An arginine in a helix near the amino terminus stood out in the site studied here, a surface of helix, strand and loop on an AlpA family phage regulatory protein from Gammaproteobacteria. The binder was an antibody Fv. No experimental measurements entered this work: the structures were computed, and all effects on binding are predictions.

The target sequence, possibly one domain of the protein, was: MKAEFNSPTSEERLQVLRNNGEPHDRLVREKERQHITSVSRSTAWKLEQVGQFPLRKSIGLKSCGWLLSDLLYWISER

The starting design was: VH: QVQLKQSGPGLVQPGGSLSITCTVSGFSLTKYEVHWVRQSPGKGLEWLGVIFVSGGAHYNTPFTSRLSINKDNSKSQVFFKMNSLQSNDTAIYYCARESRDFPFALDYWGQGTLVTVSA VL: DIQMTQSPVILSVSPGERVSFSCRASQSIYENLHWYQQRTNGSPRLLIKYASILDSGIPSRFSGSGSGTDFTLSINSVESEDIADYYCQQVLQLPTTFGAGTKLELK

Binder residues carry the prefix H: for the heavy chain or L: for the light chain, and unprefixed residues belong to the target. Numbering runs sequentially along each chain and follows no antibody scheme.

In the starting model, that arginine, R13, lay against CDR-H3, which also reached S7, K57 and L67. CDR-H1 and CDR-H2 met T9, S10 and E11, while the light chain covered H24, D25, L27 and L67. Each round made a substitution in the template, the best design up to that point, and was judged against it.

The first round, H:R100→Q in CDR-H3, was predicted to impair binding severely. The arginine had packed against S7 and hydrogen-bonded to its backbone, while its own main chain bonded to R13. With glutamine, the antibody could not be placed reliably on the target. A shorter, neutral side chain may have been unable to hold the S7 loop in the same way.

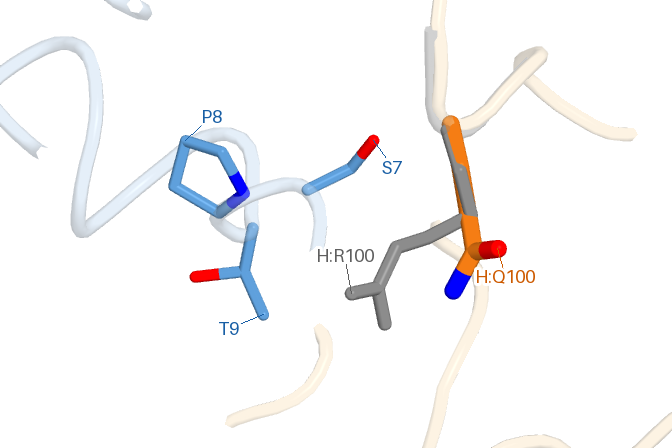
H:R100→Q near S7, P8 and T9, with the old side chain in gray, the new one in orange and target residues in blue. Here and below, any dashes link polar atoms that lie close in one sampled model; only those that persist from model to model count as bonds in the text.

H:S54→P, in CDR-H2, was also predicted to impair binding greatly. The serine had formed a hydrogen bond with E11, and the proline variant yielded no dependable complex. Proline has neither a hydroxyl nor an amide hydrogen to offer a carboxylate, and it may also have distorted the loop.

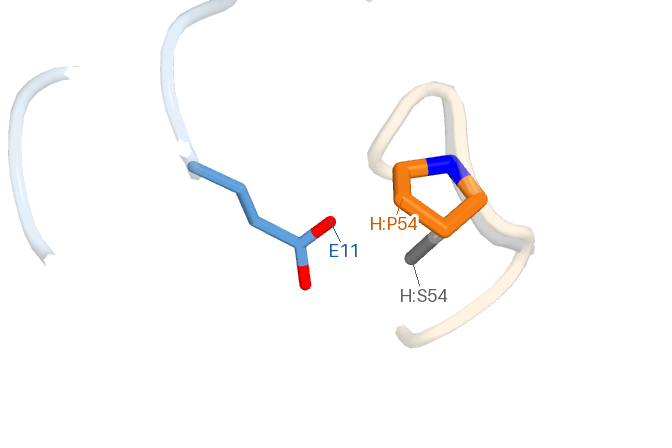
H:S54→P beside E11, with the variant superimposed on the earlier design's pose.

In the same loop, H:F52→M was predicted to impair binding. Methionine packed against E11 as phenylalanine had, and L:Y30 gained a contact with H24. A flat, rigid ring probably supported the start of the target helix better than a flexible chain did.

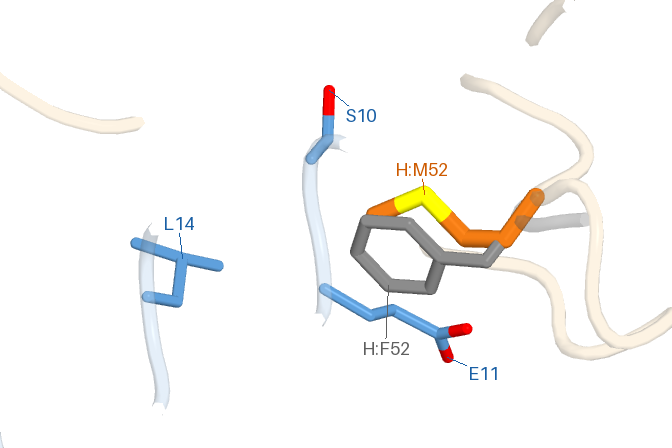
H:F52→M with S10, E11 and L14.

A large impairment of binding was predicted for H:E33→Y in CDR-H1. The glutamate had rested against S10 and hydrogen-bonded to its backbone, whereas tyrosine left the docking uncertain. The first turn of a helix exposes amide groups that suit a carboxylate, and a bulky neutral ring was presumably a poor replacement.

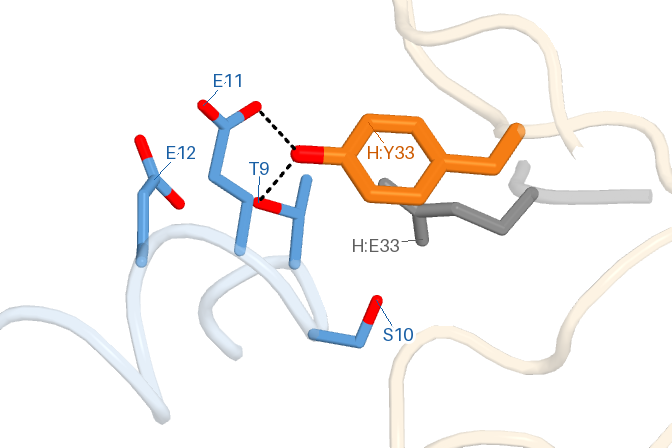
H:E33→Y alongside T9, S10, E11 and E12.

Round five, H:R100→W, was predicted to impair binding sharply. No trustworthy arrangement emerged to replace the arginine's contacts with S7 and R13. Tryptophan is large and can donate a hydrogen bond, but it apparently could not stand in for a flexible chain with a charged tip.

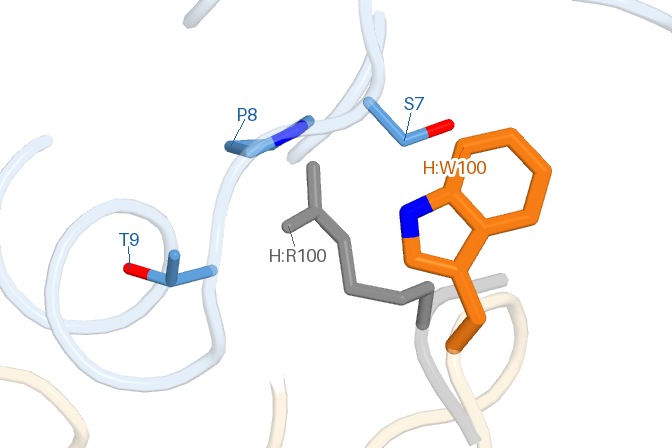
H:R100→W near S7, P8 and T9.

The CDR-H2 substitution H:V53→T was predicted to impair binding. Threonine preserved the packing against T9, and H:E33 gained a hydrogen bond to the S10 side chain. Since the two residues are nearly the same shape, the likely cost lay in exchanging a methyl for a hydroxyl that found no partner on the target.

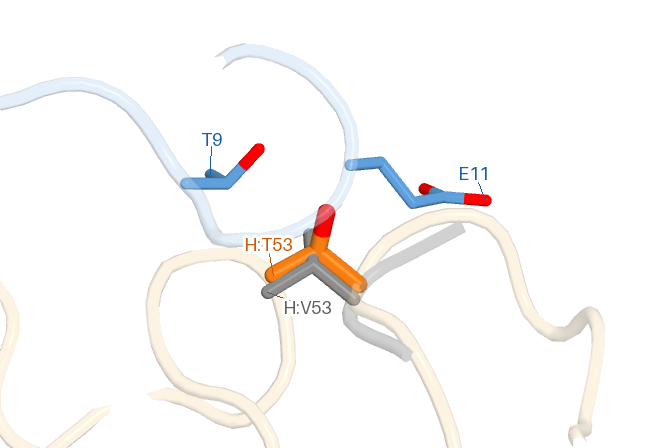
H:V53→T with T9 and E11.

H:D101→E, in CDR-H3, was predicted to improve binding and was carried into the template. The aspartate's hydrogen bond to S7 disappeared, and the longer glutamate only grazed S7, R13, K57 and L67. Elsewhere, H:E33 bonded to the S10 side chain and L:E31 formed a salt bridge with R29. The benefit may have come from a small resettling of the interface, or from placing the negative charge more favorably near R13 and K57.

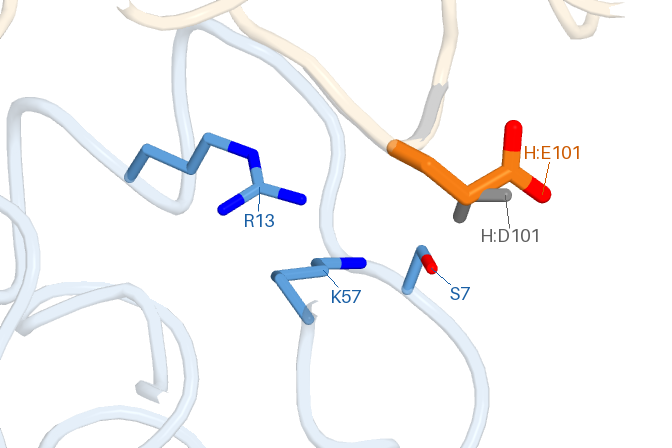
H:D101→E among S7, R13 and K57.

On this template, H:R100→Y was predicted to impair binding markedly. The arginine had still bonded to the S7 backbone and, through its main chain, to R13, but the tyrosine variant had no well-defined placement. As with tryptophan, a ring bearing a hydrogen-bond donor seemed insufficient.

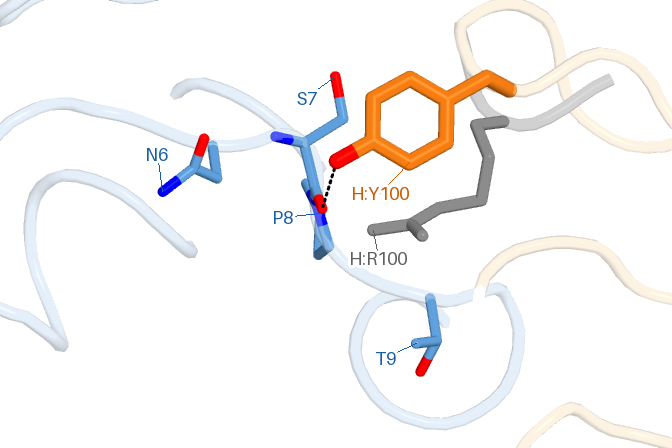
H:R100→Y near N6, S7, P8 and T9.

Binding was predicted to be heavily impaired by H:P103→G, further along CDR-H3. The proline had packed against both R13 and L67, and without it the complex could not be modelled with confidence. Glycine removes that nonpolar surface and frees the backbone, either of which could have unsettled the loop.

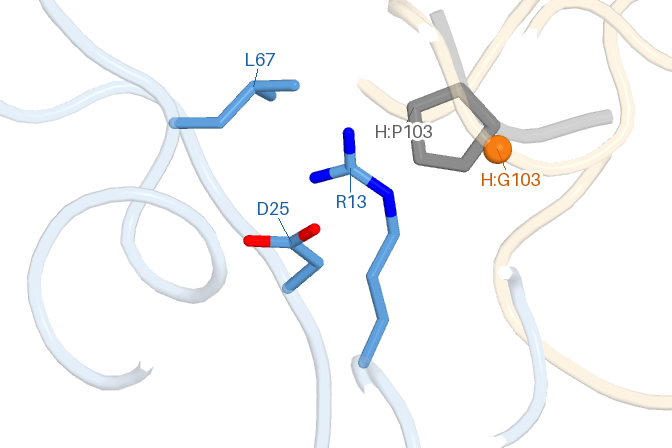
H:P103→G with R13, D25 and L67.

In round ten, H:G56→H in CDR-H2 was predicted to improve binding, and it joined H:E101 in the template. Glycine had made no persistent contact with the target, while histidine brushed E11. A polar ring may have complemented this acidic edge of the site, although so light a contact hardly accounts for the gain.

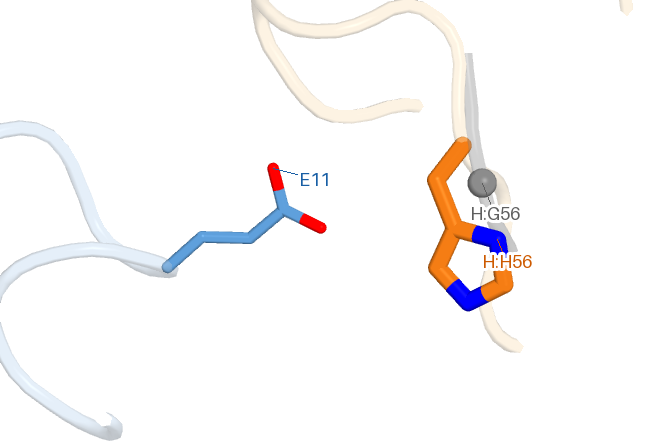
H:G56→H near E11.

L:D55→E, in CDR-L2, was predicted to leave binding essentially unchanged and was not adopted. Neither acid engaged the target steadily, so a little extra length at the same charge presumably had nothing to act on.

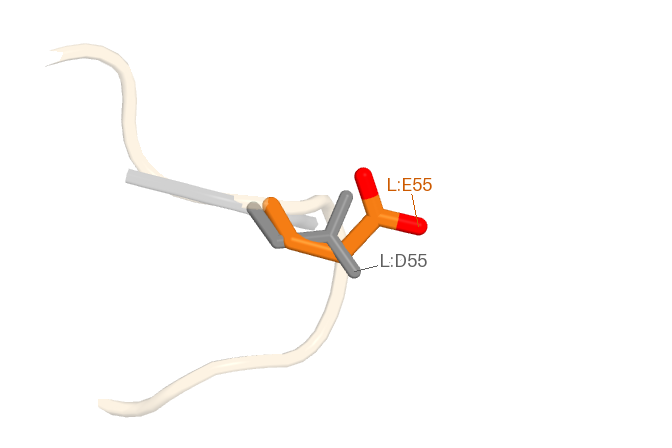
L:D55→E, with no target residue close enough to be drawn.

For L:N32→H in CDR-L1, the prediction was greatly impaired binding. Histidine kept the asparagine's hydrogen bond to the D25 backbone, but the surroundings shifted. L:Y30 came to rest on H24 and L:E31 bonded to the L27 backbone, while H:P103 lost contact with L67 and H:E33 lay close to the like-charged E11. The larger ring appeared to preserve its own bond at the expense of the fit across both chains.

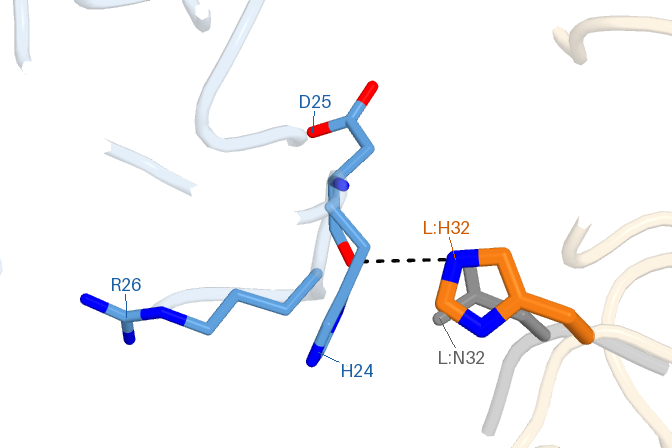
L:N32→H with H24, D25 and R26.

H:R100→L was predicted to impair binding severely. Where arginine had engaged S7 and R13, leucine gave no credible bound arrangement. It can mimic part of arginine's hydrocarbon stem but cannot hydrogen-bond through its side chain, which suggested that nonpolar packing alone was inadequate here.

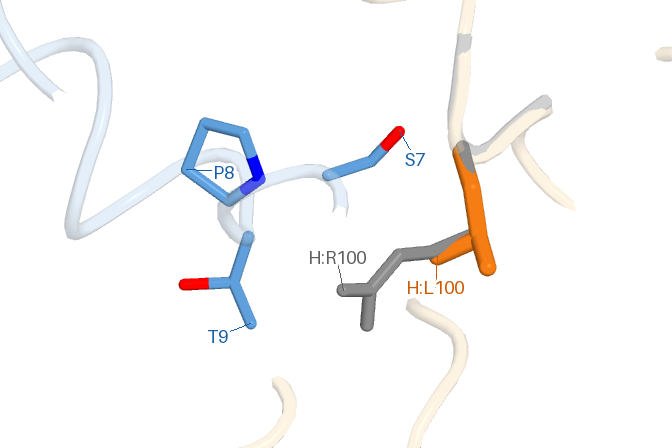
H:R100→L near S7, P8 and T9.

Round fourteen repeated H:R100→Q on the updated template and was again predicted to impair binding greatly. This time the complex could be interpreted. The main-chain bond to R13 survived and L:I53 gained packing against K57, but both the hydrogen bond and the packing at S7 were gone. The damage therefore seemed to follow from what the arginine side chain had supplied.

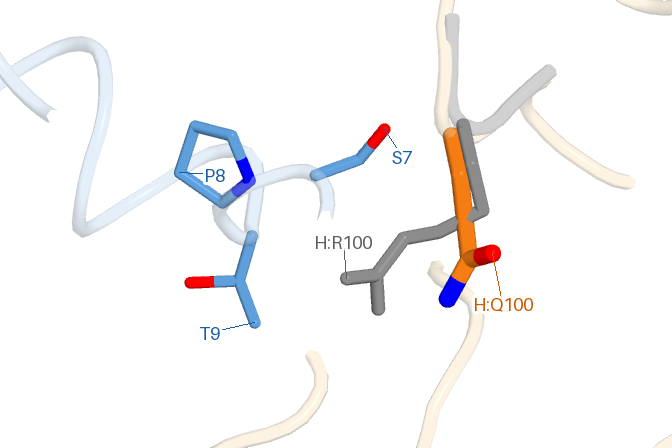
H:R100→Q in the updated template, near S7, P8 and T9.

The CDR-H3 substitution H:F102→Y was predicted to improve binding and entered the template. Tyrosine packed against K57 as phenylalanine had, and L:S52 gained a hydrogen bond to the G60 backbone. An aromatic ring suits the hydrocarbon part of a lysine, and the hydroxyl may have suited the polar surroundings of its tip, though it made no identified bond to the target.

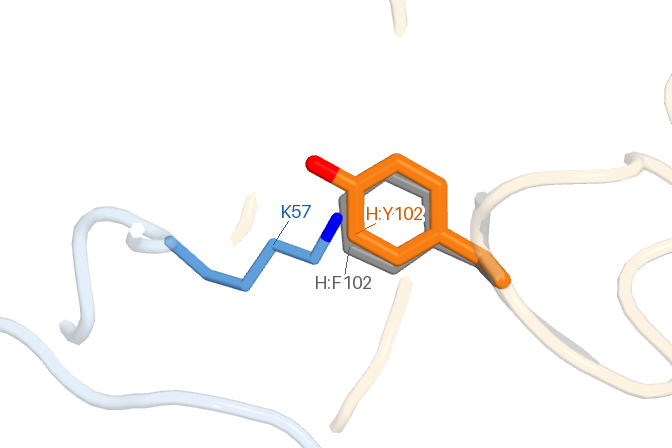
H:F102→Y against K57.

Impaired binding was predicted for L:I53→L in CDR-L2. Both isomers packed against K57 and S58, so the contacts did not explain the difference. Isoleucine's branch near the backbone may simply have fitted this strand more closely.

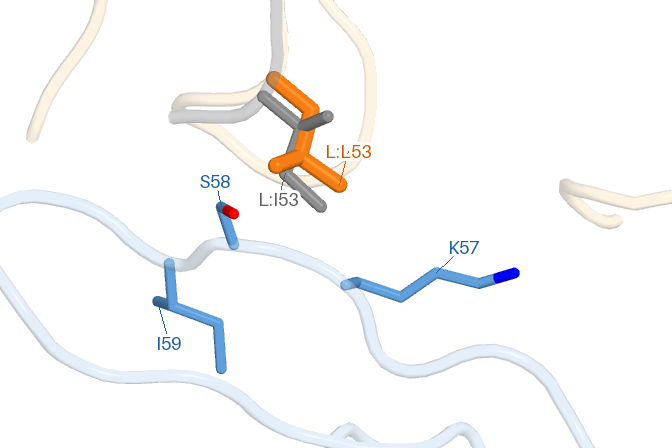
L:I53→L with K57, S58 and I59.

At the adjacent position, L:S52→P was predicted to impair binding. The serine's hydrogen bond to the G60 backbone gave way to packing against I59. The new nonpolar contact apparently did not make up for the lost bond, and proline may also have constrained the loop.

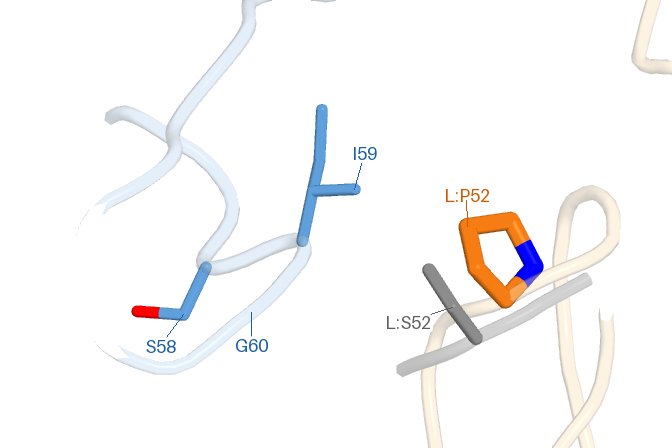
L:S52→P with S58, I59 and G60.

H:R100→T was predicted to impair binding by a wide margin. Threonine retained the main-chain bond to R13 but made none of arginine's contacts with S7, and the bond between L:S52 and G60 was also lost. Like glutamine, this shorter polar residue seemed unable to secure the S7 loop.

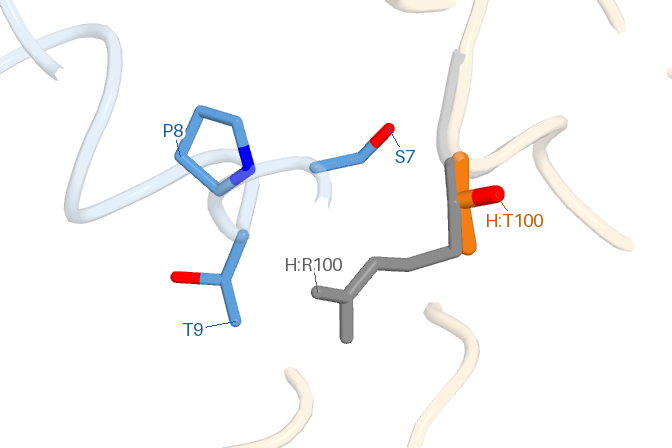
H:R100→T near S7, P8 and T9.

The best design was thus the template from round fifteen, carrying H:G56→H, H:D101→E and H:F102→Y. It was predicted to bind far better than the starting design, and its interface was modelled with confidence.

Its sequence was: VH: QVQLKQSGPGLVQPGGSLSITCTVSGFSLTKYEVHWVRQSPGKGLEWLGVIFVSGHAHYNTPFTSRLSINKDNSKSQVFFKMNSLQSNDTAIYYCARESREYPFALDYWGQGTLVTVSA VL: DIQMTQSPVILSVSPGERVSFSCRASQSIYENLHWYQQRTNGSPRLLIKYASILDSGIPSRFSGSGSGTDFTLSINSVESEDIADYYCQQVLQLPTTFGAGTKLELK

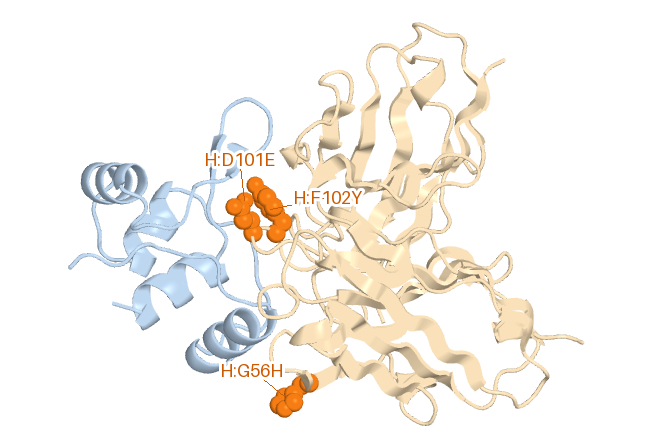
The complete final complex, with the target in pale blue, the binder in pale orange and the side chains that differ from the start as orange spheres.

Taken together, the predictions favored a binder anchored on the stretch from S7 to R13. They called for arginine at H:100 to hold the S7 backbone, proline at H:103 against R13 and L67, and glutamate at H:33 against S10. Around T9 and E11, they preferred an aromatic ring at H:52, nonpolar valine at H:53 and a hydrogen-bonding serine at H:54. The gains came from glutamate at H:101, histidine at H:56 near E11 and tyrosine at H:102 on K57.

On the light chain, the predictions favored a compact amide at L:32 for the D25 backbone, serine at L:52 for the G60 backbone and isoleucine at L:53 along the strand. L:E31 at R29, L:Y50 on L27 and L67, L:L92 at H24 and H:E98 at S10 completed the modelled interface but were never varied. The changes to avoid were replacement of H:R100, bulky rings at H:33 or L:32, glycine at H:103, and proline in place of either hydrogen-bonding serine. Even the conservative exchanges at H:52, H:53 and L:53 were disfavored, suggesting that this surface required a close match in shape and polarity.